Student: The target is a thioredoxin domain-containing protein from Obtectomera, with this sequence: MCSALCHGLKSPARRLANLRVKNISTSIVHNETILVKNNDEFVNKVINNDKAVIVNFHAEWCEPCKILTPKLKELIEPHNNLDLAIVDVEENADLVHTFEVKAVPAVIAIRNGLVVDKFIGLVDTDMINNLIDRMSGKKKDDA

The starting design is a 63-residue minibinder: NEIYRENRRILKFIERQLRKKKSPRARRLAEEFERRIRELEETEDAEELARFARRFYREILSQ

In silico complex, binder last:
């Protein structure tokens, strides 16, 4: 009971009481993070997705990923027209080869099943915010 | 050109997934996909590739 942080702990771990409030007919308001476990899941949840998807390649041994992945989750959460997909490179070799992910962290933006943008390695906050703005907005000016 | 190459890679990835399935429909789609991709390689037209991909994805994912 030693800190105000105890209130935060009450919420995140258990959602028994909150389930109905968040799961009503407005469930499209909150994005679920897609944890890509295999190739079929990538096809079904990332390629075949009506929303734009930000794909984050990461690994447990990747120290910068420990900052970027939670940041992406935070920045994408308020955008109900974007999903975040997490791809662990240790478990998804085909995807790593497909996208030529030679370093982590990496971010690939996909819309309508096609790559719109790709960032390998160092990705700063300005690049992420710019990407999210472009993916969460309307179409480009027909450029 | 780099976005075109990225999208060609993702489409070839999809073809490989279809070939792993035992469904006759998935196999037929994979064969059609391979033919169309070869035709599109000569032009390297990113917009044509995108149009083909969207139509193809609808067929395989609208099950």

How does it sit on the target?

Tutor: All structures and binding outcomes here are computed predictions, not measurements. On binder helix 1, F13 lies against target N39, F42, V43, L95 and T98, I10 meets target I47 and F99, and N7 hydrogen-bonds to the backbone of target V115. Binder E6, R9 and K20 form salt bridges with target K118, E100 and D94, respectively. From helix 3, Y57 reaches target I47 and G113, and L61 rests on target N48.

Student: Call the best design so far the parent sequence. Compared with it, does the E6L, R9F variant have improved predicted binding?

Tutor: No, predicted binding is on a par, so the parent sequence stays. Both positions lose their salt bridges but keep their neighbours, and L6 adds target F99. Binder E2 and R5 now pair with target K118 and E100, which may compensate.

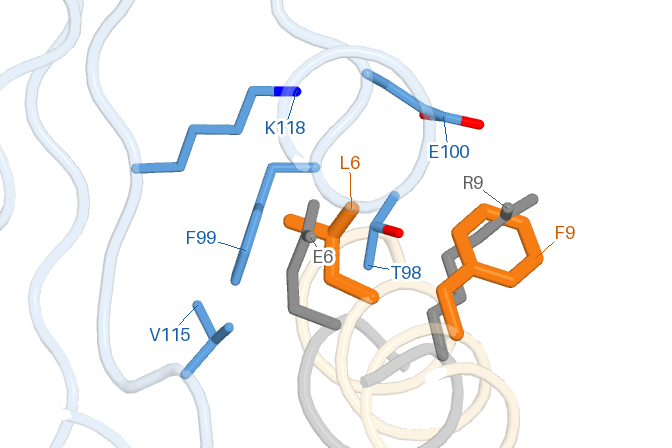
E6L and R9F near target T98, F99, E100, V115 and K118, with the old binder laid onto the new pose, old side chains gray, new ones orange and target residues blue. In every panel, a dashed line is a polar contact in that particular model; some don't hold up in repeat predictions, and the text doesn't count them.

Student: Does the I10L, Y57R, L61K variant outperform the parent sequence?

Tutor: No, they are predicted to perform alike, and nothing is kept. L10 touches target I47 and F99, as isoleucine does. R57 trades the hydrogen bond to target G113 for bonds to the backbone of target I47 and N49, and both R57 and K61 pair with target D50. New salt bridges need not bring a net gain.

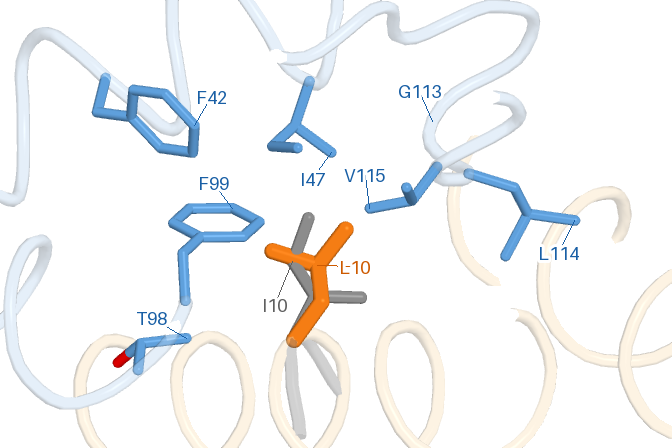
I10L beside target F42, I47, F99 and V115.

Student: In what direction, if any, would F13E with L61M move binding?

Tutor: Far downward, by prediction. The variant has no reliable placement, so its contacts are unknown. A plausible cause is putting a charge where the ring covers hydrophobic target F42, V43 and L95, though L61M, next to target N48, may contribute.

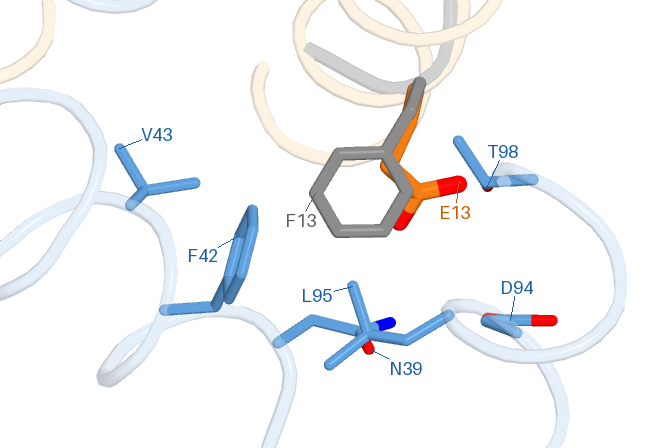
F13E, laid onto the earlier design's pose, among target N39, F42, V43, L95 and T98.

Student: Would you expect F13L alone to help the binder engage?

Tutor: No, it is predicted to hinder engagement. Again the pose is uncertain, but this time position 13 is isolated. Leucine is hydrophobic too, so the patch around target F42 and L95 seems to prefer the breadth of an aromatic ring.

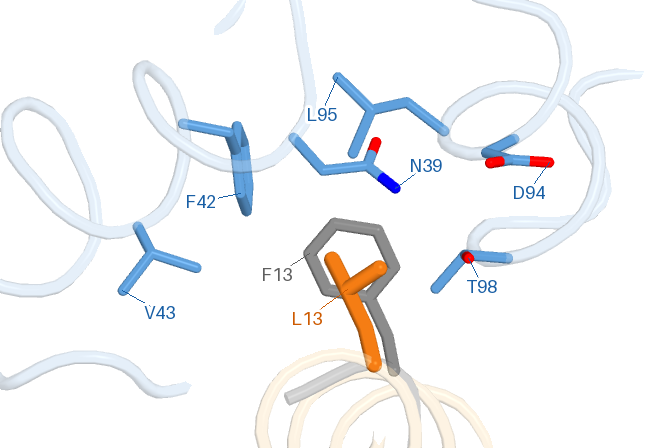
F13L among target F42, V43, L95 and T98.

Student: Against the parent sequence, does R16L improve predicted binding?

Tutor: No, computed binding is about level, and R16 stays. This helix 1 arginine hydrogen-bonds to target T98, whereas leucine finds no lasting partner. That bond therefore looks dispensable.

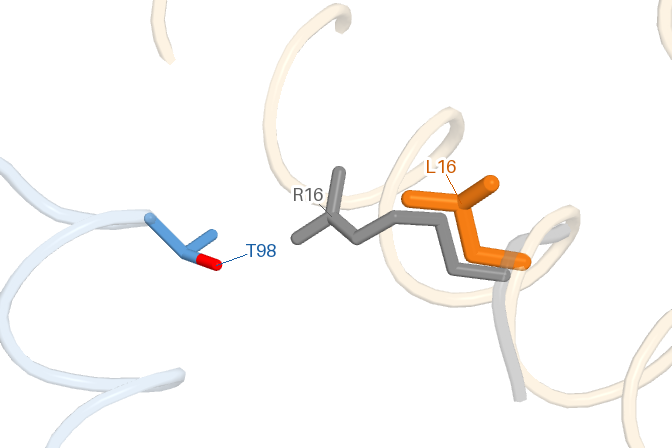
R16L near target T98.

Student: Does the E15I, L61R variant outperform the parent sequence?

Tutor: Yes, it is predicted to outperform, and both substitutions carry forward. Binder position 15 has no stable target contact before or after. R61 gives up leucine's packing against target N48 and only grazes target I47 through D50. These contacts do not explain the gain, and neither substitution can take sole credit.

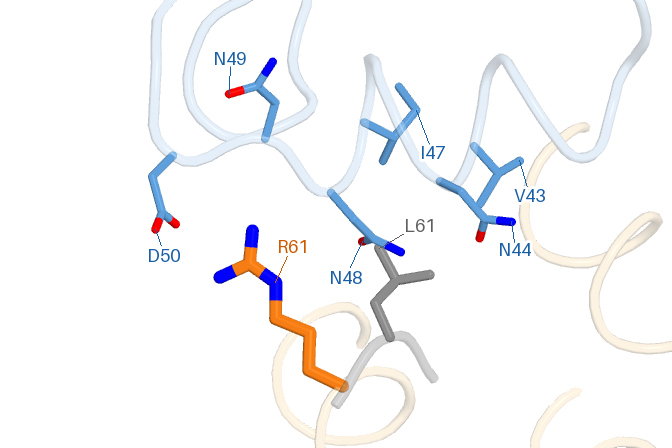
L61R near target I47, N48, N49 and D50.

Student: Which way, if any, would E6R with R9K move binding?

Tutor: Downward, in the prediction. K9 keeps the salt bridge to target E100 but loses arginine's hydrogen bond to the backbone of target T98. R6 merely brushes target V115 and no longer pairs with target K118. Binder I3 and N7 also lose their packing against target V115, suggesting that this end of helix 1 sits less snugly.

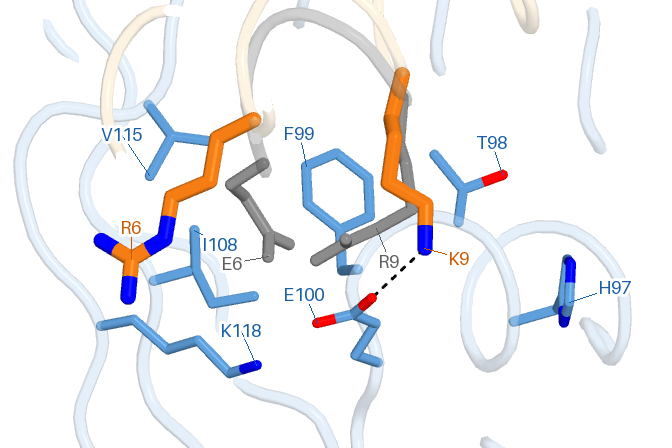
E6R and R9K near target T98, E100, V115 and K118.

Student: Would you expect E6D, I10T and R61L together to help engagement?

Tutor: No, they are expected to hinder it. D6 preserves the salt bridge with target K118, and L61 returns to target N48. The smaller, more polar T10 only skims target I47 and F99, where isoleucine packs. Poorer hydrophobic coverage is a reasonable suspect, but the variant also undoes one of the two adopted substitutions.

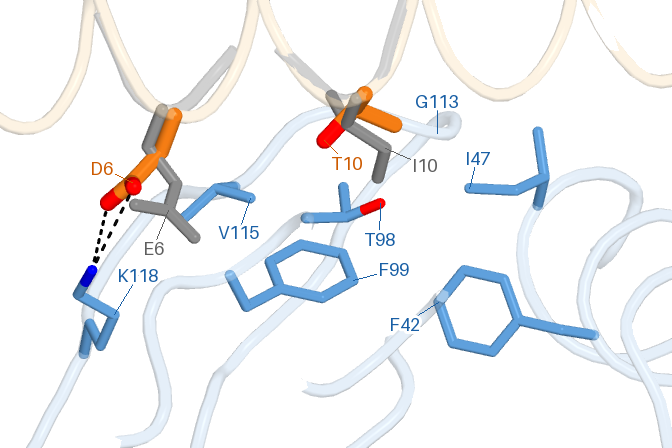
E6D and I10T near target I47, F99, V115 and K118.

Student: Compared with the parent sequence, is predicted binding improved by R9L, I14F and A53V?

Tutor: No, predicted binding declines sharply, and no trustworthy pose emerges. In the parent sequence, R9 pairs with target E100, I14 meets target V43 and I47, and A53 touches target L114. Removing a charge while enlarging two packed side chains may spoil the fit, but the effects cannot be separated.

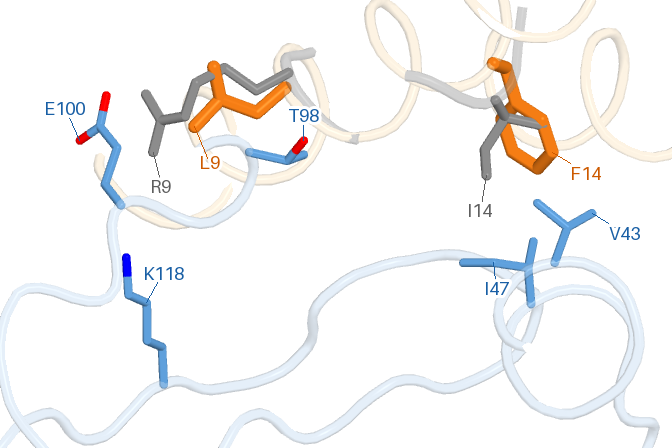
R9L and I14F near target V43, I47, T98 and E100.

Student: Does the E6K, F13H, Y57Q variant outperform the parent sequence?

Tutor: No, it is predicted to underperform badly, with no dependable arrangement to inspect. The substitutions reverse the charge facing target K118, put a smaller, more polar ring by target L95, and remove the ring lying on target I47 and G113. Any of these could matter.

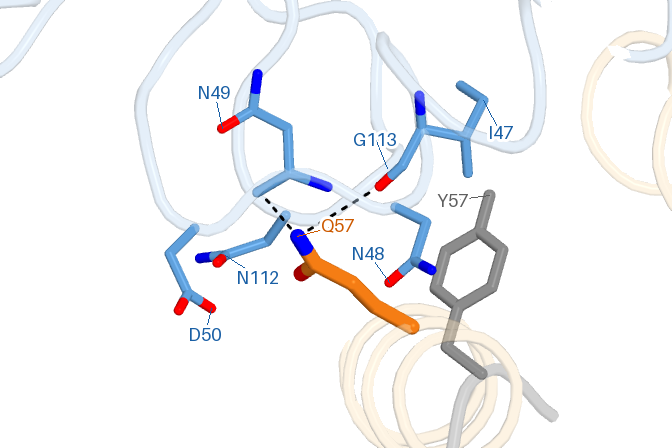
Y57Q near target I47, D50, N112 and G113.

Student: In what direction, if any, would I3L with R61Q move binding?

Tutor: Neither; predicted binding stays put, as does the parent sequence. Near the start of helix 1, L3 keeps target V115 and adds V116, while Q61, like arginine, makes only glancing contact with target N48. Binder Q17 loses its hydrogen bond to target N39, so small gains and losses may cancel.

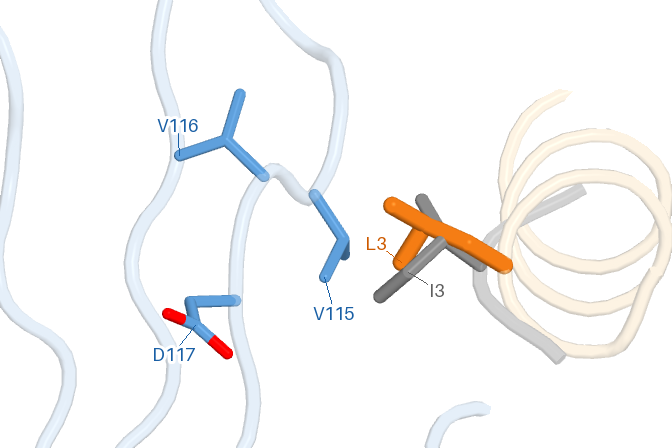
I3L beside target V115, V116 and D117.

Student: Would you expect F13W with R61Y to help the binder engage?

Tutor: No, modelled engagement seems unaffected, and neither is adopted. W13 keeps phenylalanine's contacts with target N39, L95 and T98, adds target F42 and V43, and hydrogen-bonds to target D94 and T98. Y61 settles against target N48. A larger aromatic appears tolerated at position 13, without a net benefit in this pairing.

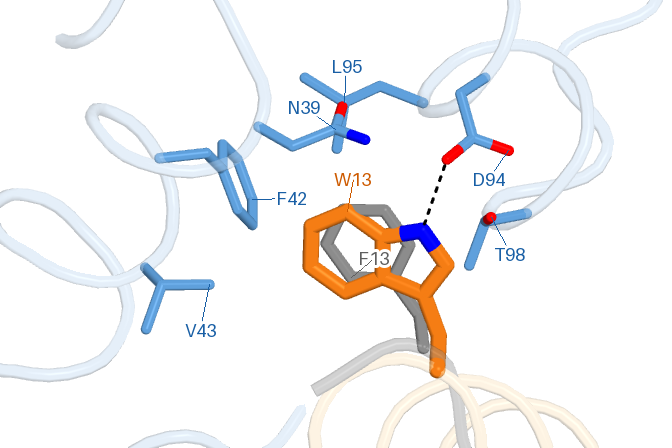
F13W among target N39, F42, V43, D94, L95 and T98.

Student: Relative to the parent sequence, does the I3P, R9L, L11I variant have improved predicted binding?

Tutor: No, computed binding falls steeply. Binder positions 3 and 11 lose their hold on target V115 and L114, respectively. L9 can make neither arginine's salt bridge to target E100 nor its hydrogen bond to target T98. Proline may also disturb the start of the helix, so the damage could be cumulative.

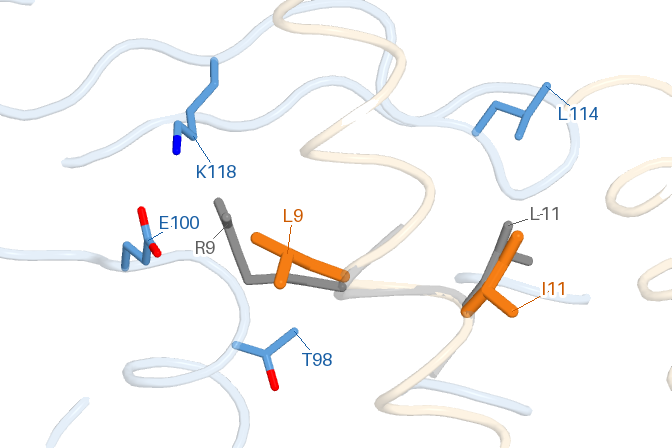
R9L and L11I near target T98, E100, L114 and K118.

Student: Does I10L by itself outperform the parent sequence?

Tutor: Yes, it is predicted to outperform by a wide margin, and it becomes the parent sequence. Leucine meets the same target I47 and F99, while binder R61 gains a hydrogen bond to target N48. Leucine branches farther from the backbone and generally suits helices better, which may improve the fit. Yet I10L gives no gain alongside Y57R and L61K in the starting design, so its benefit seems to depend on context.

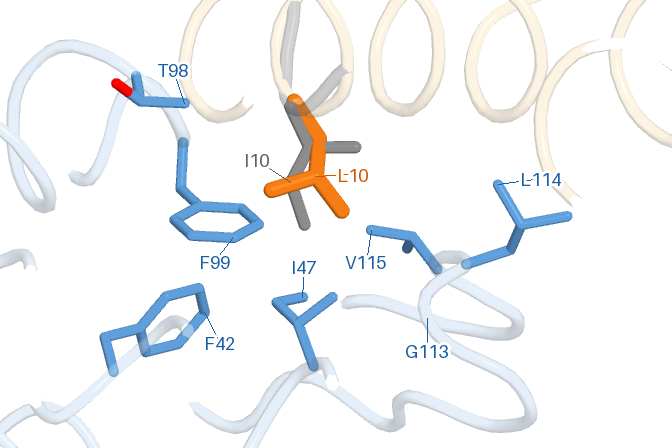
I10L among target F42, I47, F99 and V115.

Student: Which way, if any, would F13N with K21H move binding?

Tutor: Strongly downward, by prediction. N13 touches target T98 and bonds to its backbone, but abandons target N39 and L95. Binder L10 also loses target I47, and Q17 loses target N39 and V43. H21, in a binder loop, gives up only a faint contact with target D40, so the missing ring is the likelier cause.

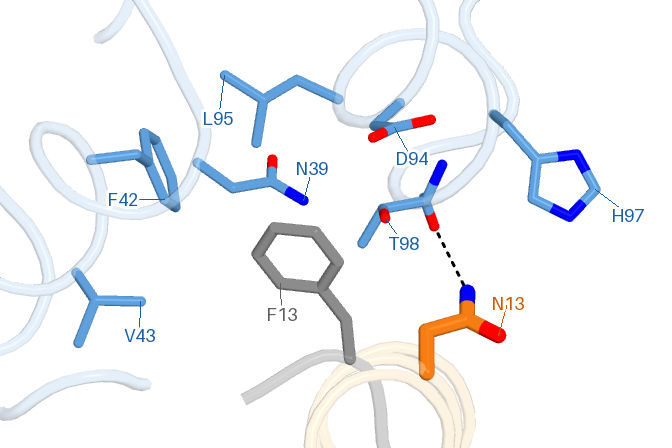
F13N near target N39, F42, L95 and T98.

Student: Would you expect A50I, A53L and R61E to help engagement?

Tutor: No, they are predicted to hinder it greatly. On helix 3, I50 gains packing against target G113 and L114, but L53 loses alanine's contact with that L114. E61 drops the hydrogen bond to target N48 and lies against target N44, near the like charge of target D40. Binder L10, L11 and I14 each lose a hydrophobic partner, suggesting that the changes unsettle helix 1 too.

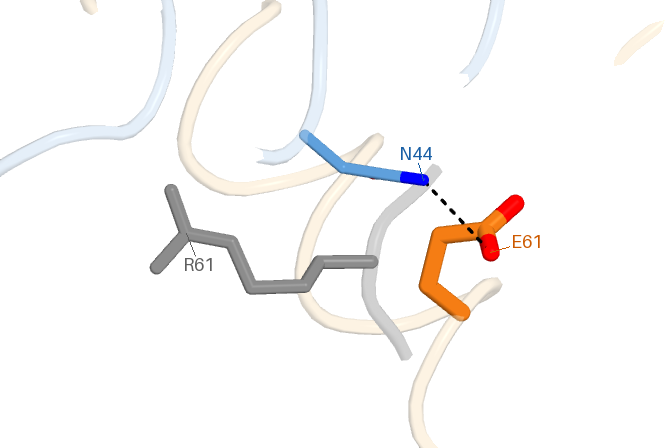
R61E near target N44, with the old binder laid onto the new pose.

Student: Compared with the parent sequence, does the E6A, F56L, Y57R variant have improved predicted binding?

Tutor: Yes, predicted binding improves, and all three are kept. A6 retains target V115, losing the salt bridge to target K118 but also a likely repulsion from target E100, which now pairs with binder R5. R57 moves the backbone hydrogen bond from target G113 to I47, and lies along target I47 and N112. Position 56 has no persistent target contact either way. Each substitution's share is unresolved.

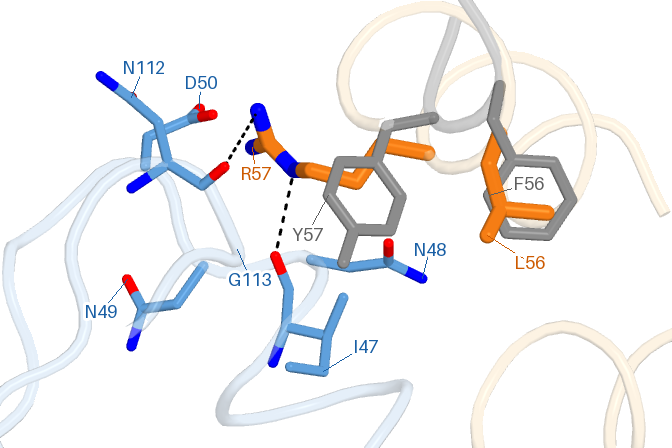
Y57R and F56L with target I47, N48, D50, N112 and G113.

Student: Which design comes out best overall?

Tutor: The one carrying E6A, I10L, E15I, F56L, Y57R and L61R, which has a confidently modelled interface and is predicted to bind far better than the start: NEIYRANRRLLKFIIRQLRKKKSPRARRLAEEFERRIRELEETEDAEELARFARRLRREIRSQ

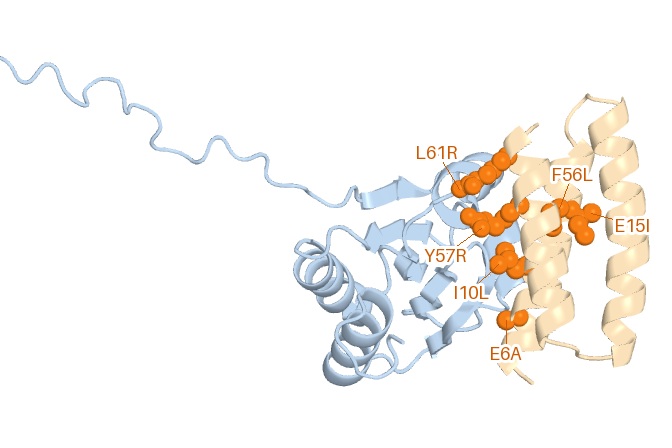
The whole final complex, with the target pale blue, the binder pale orange and side chains that differ from the start as orange spheres.

Student: So what does this target want from a binder?

Tutor: The predictions favor a hydrophobic centre on helix 1: leucine at position 10 against target I47 and F99, and a large aromatic at 13 over target F42, L95 and T98. Beside it, binder I3, A6, N7, L11 and A53 line the target strand around L114 and V115, while R5 and R9 offer positive charge to target E100. On helix 3, the best design uses arginines at 57 and 61 to reach the backbone of target I47 and N48 and the acidic D50, although neither is tested alone.

The predictions disfavor smaller or polar residues at binder position 13. With less certainty, because they come in combinations, they also argue against threonine at 10, positive charge at 6, proline at 3, leucine at 9, extra bulk at 14 or 53, and negative charge at 61.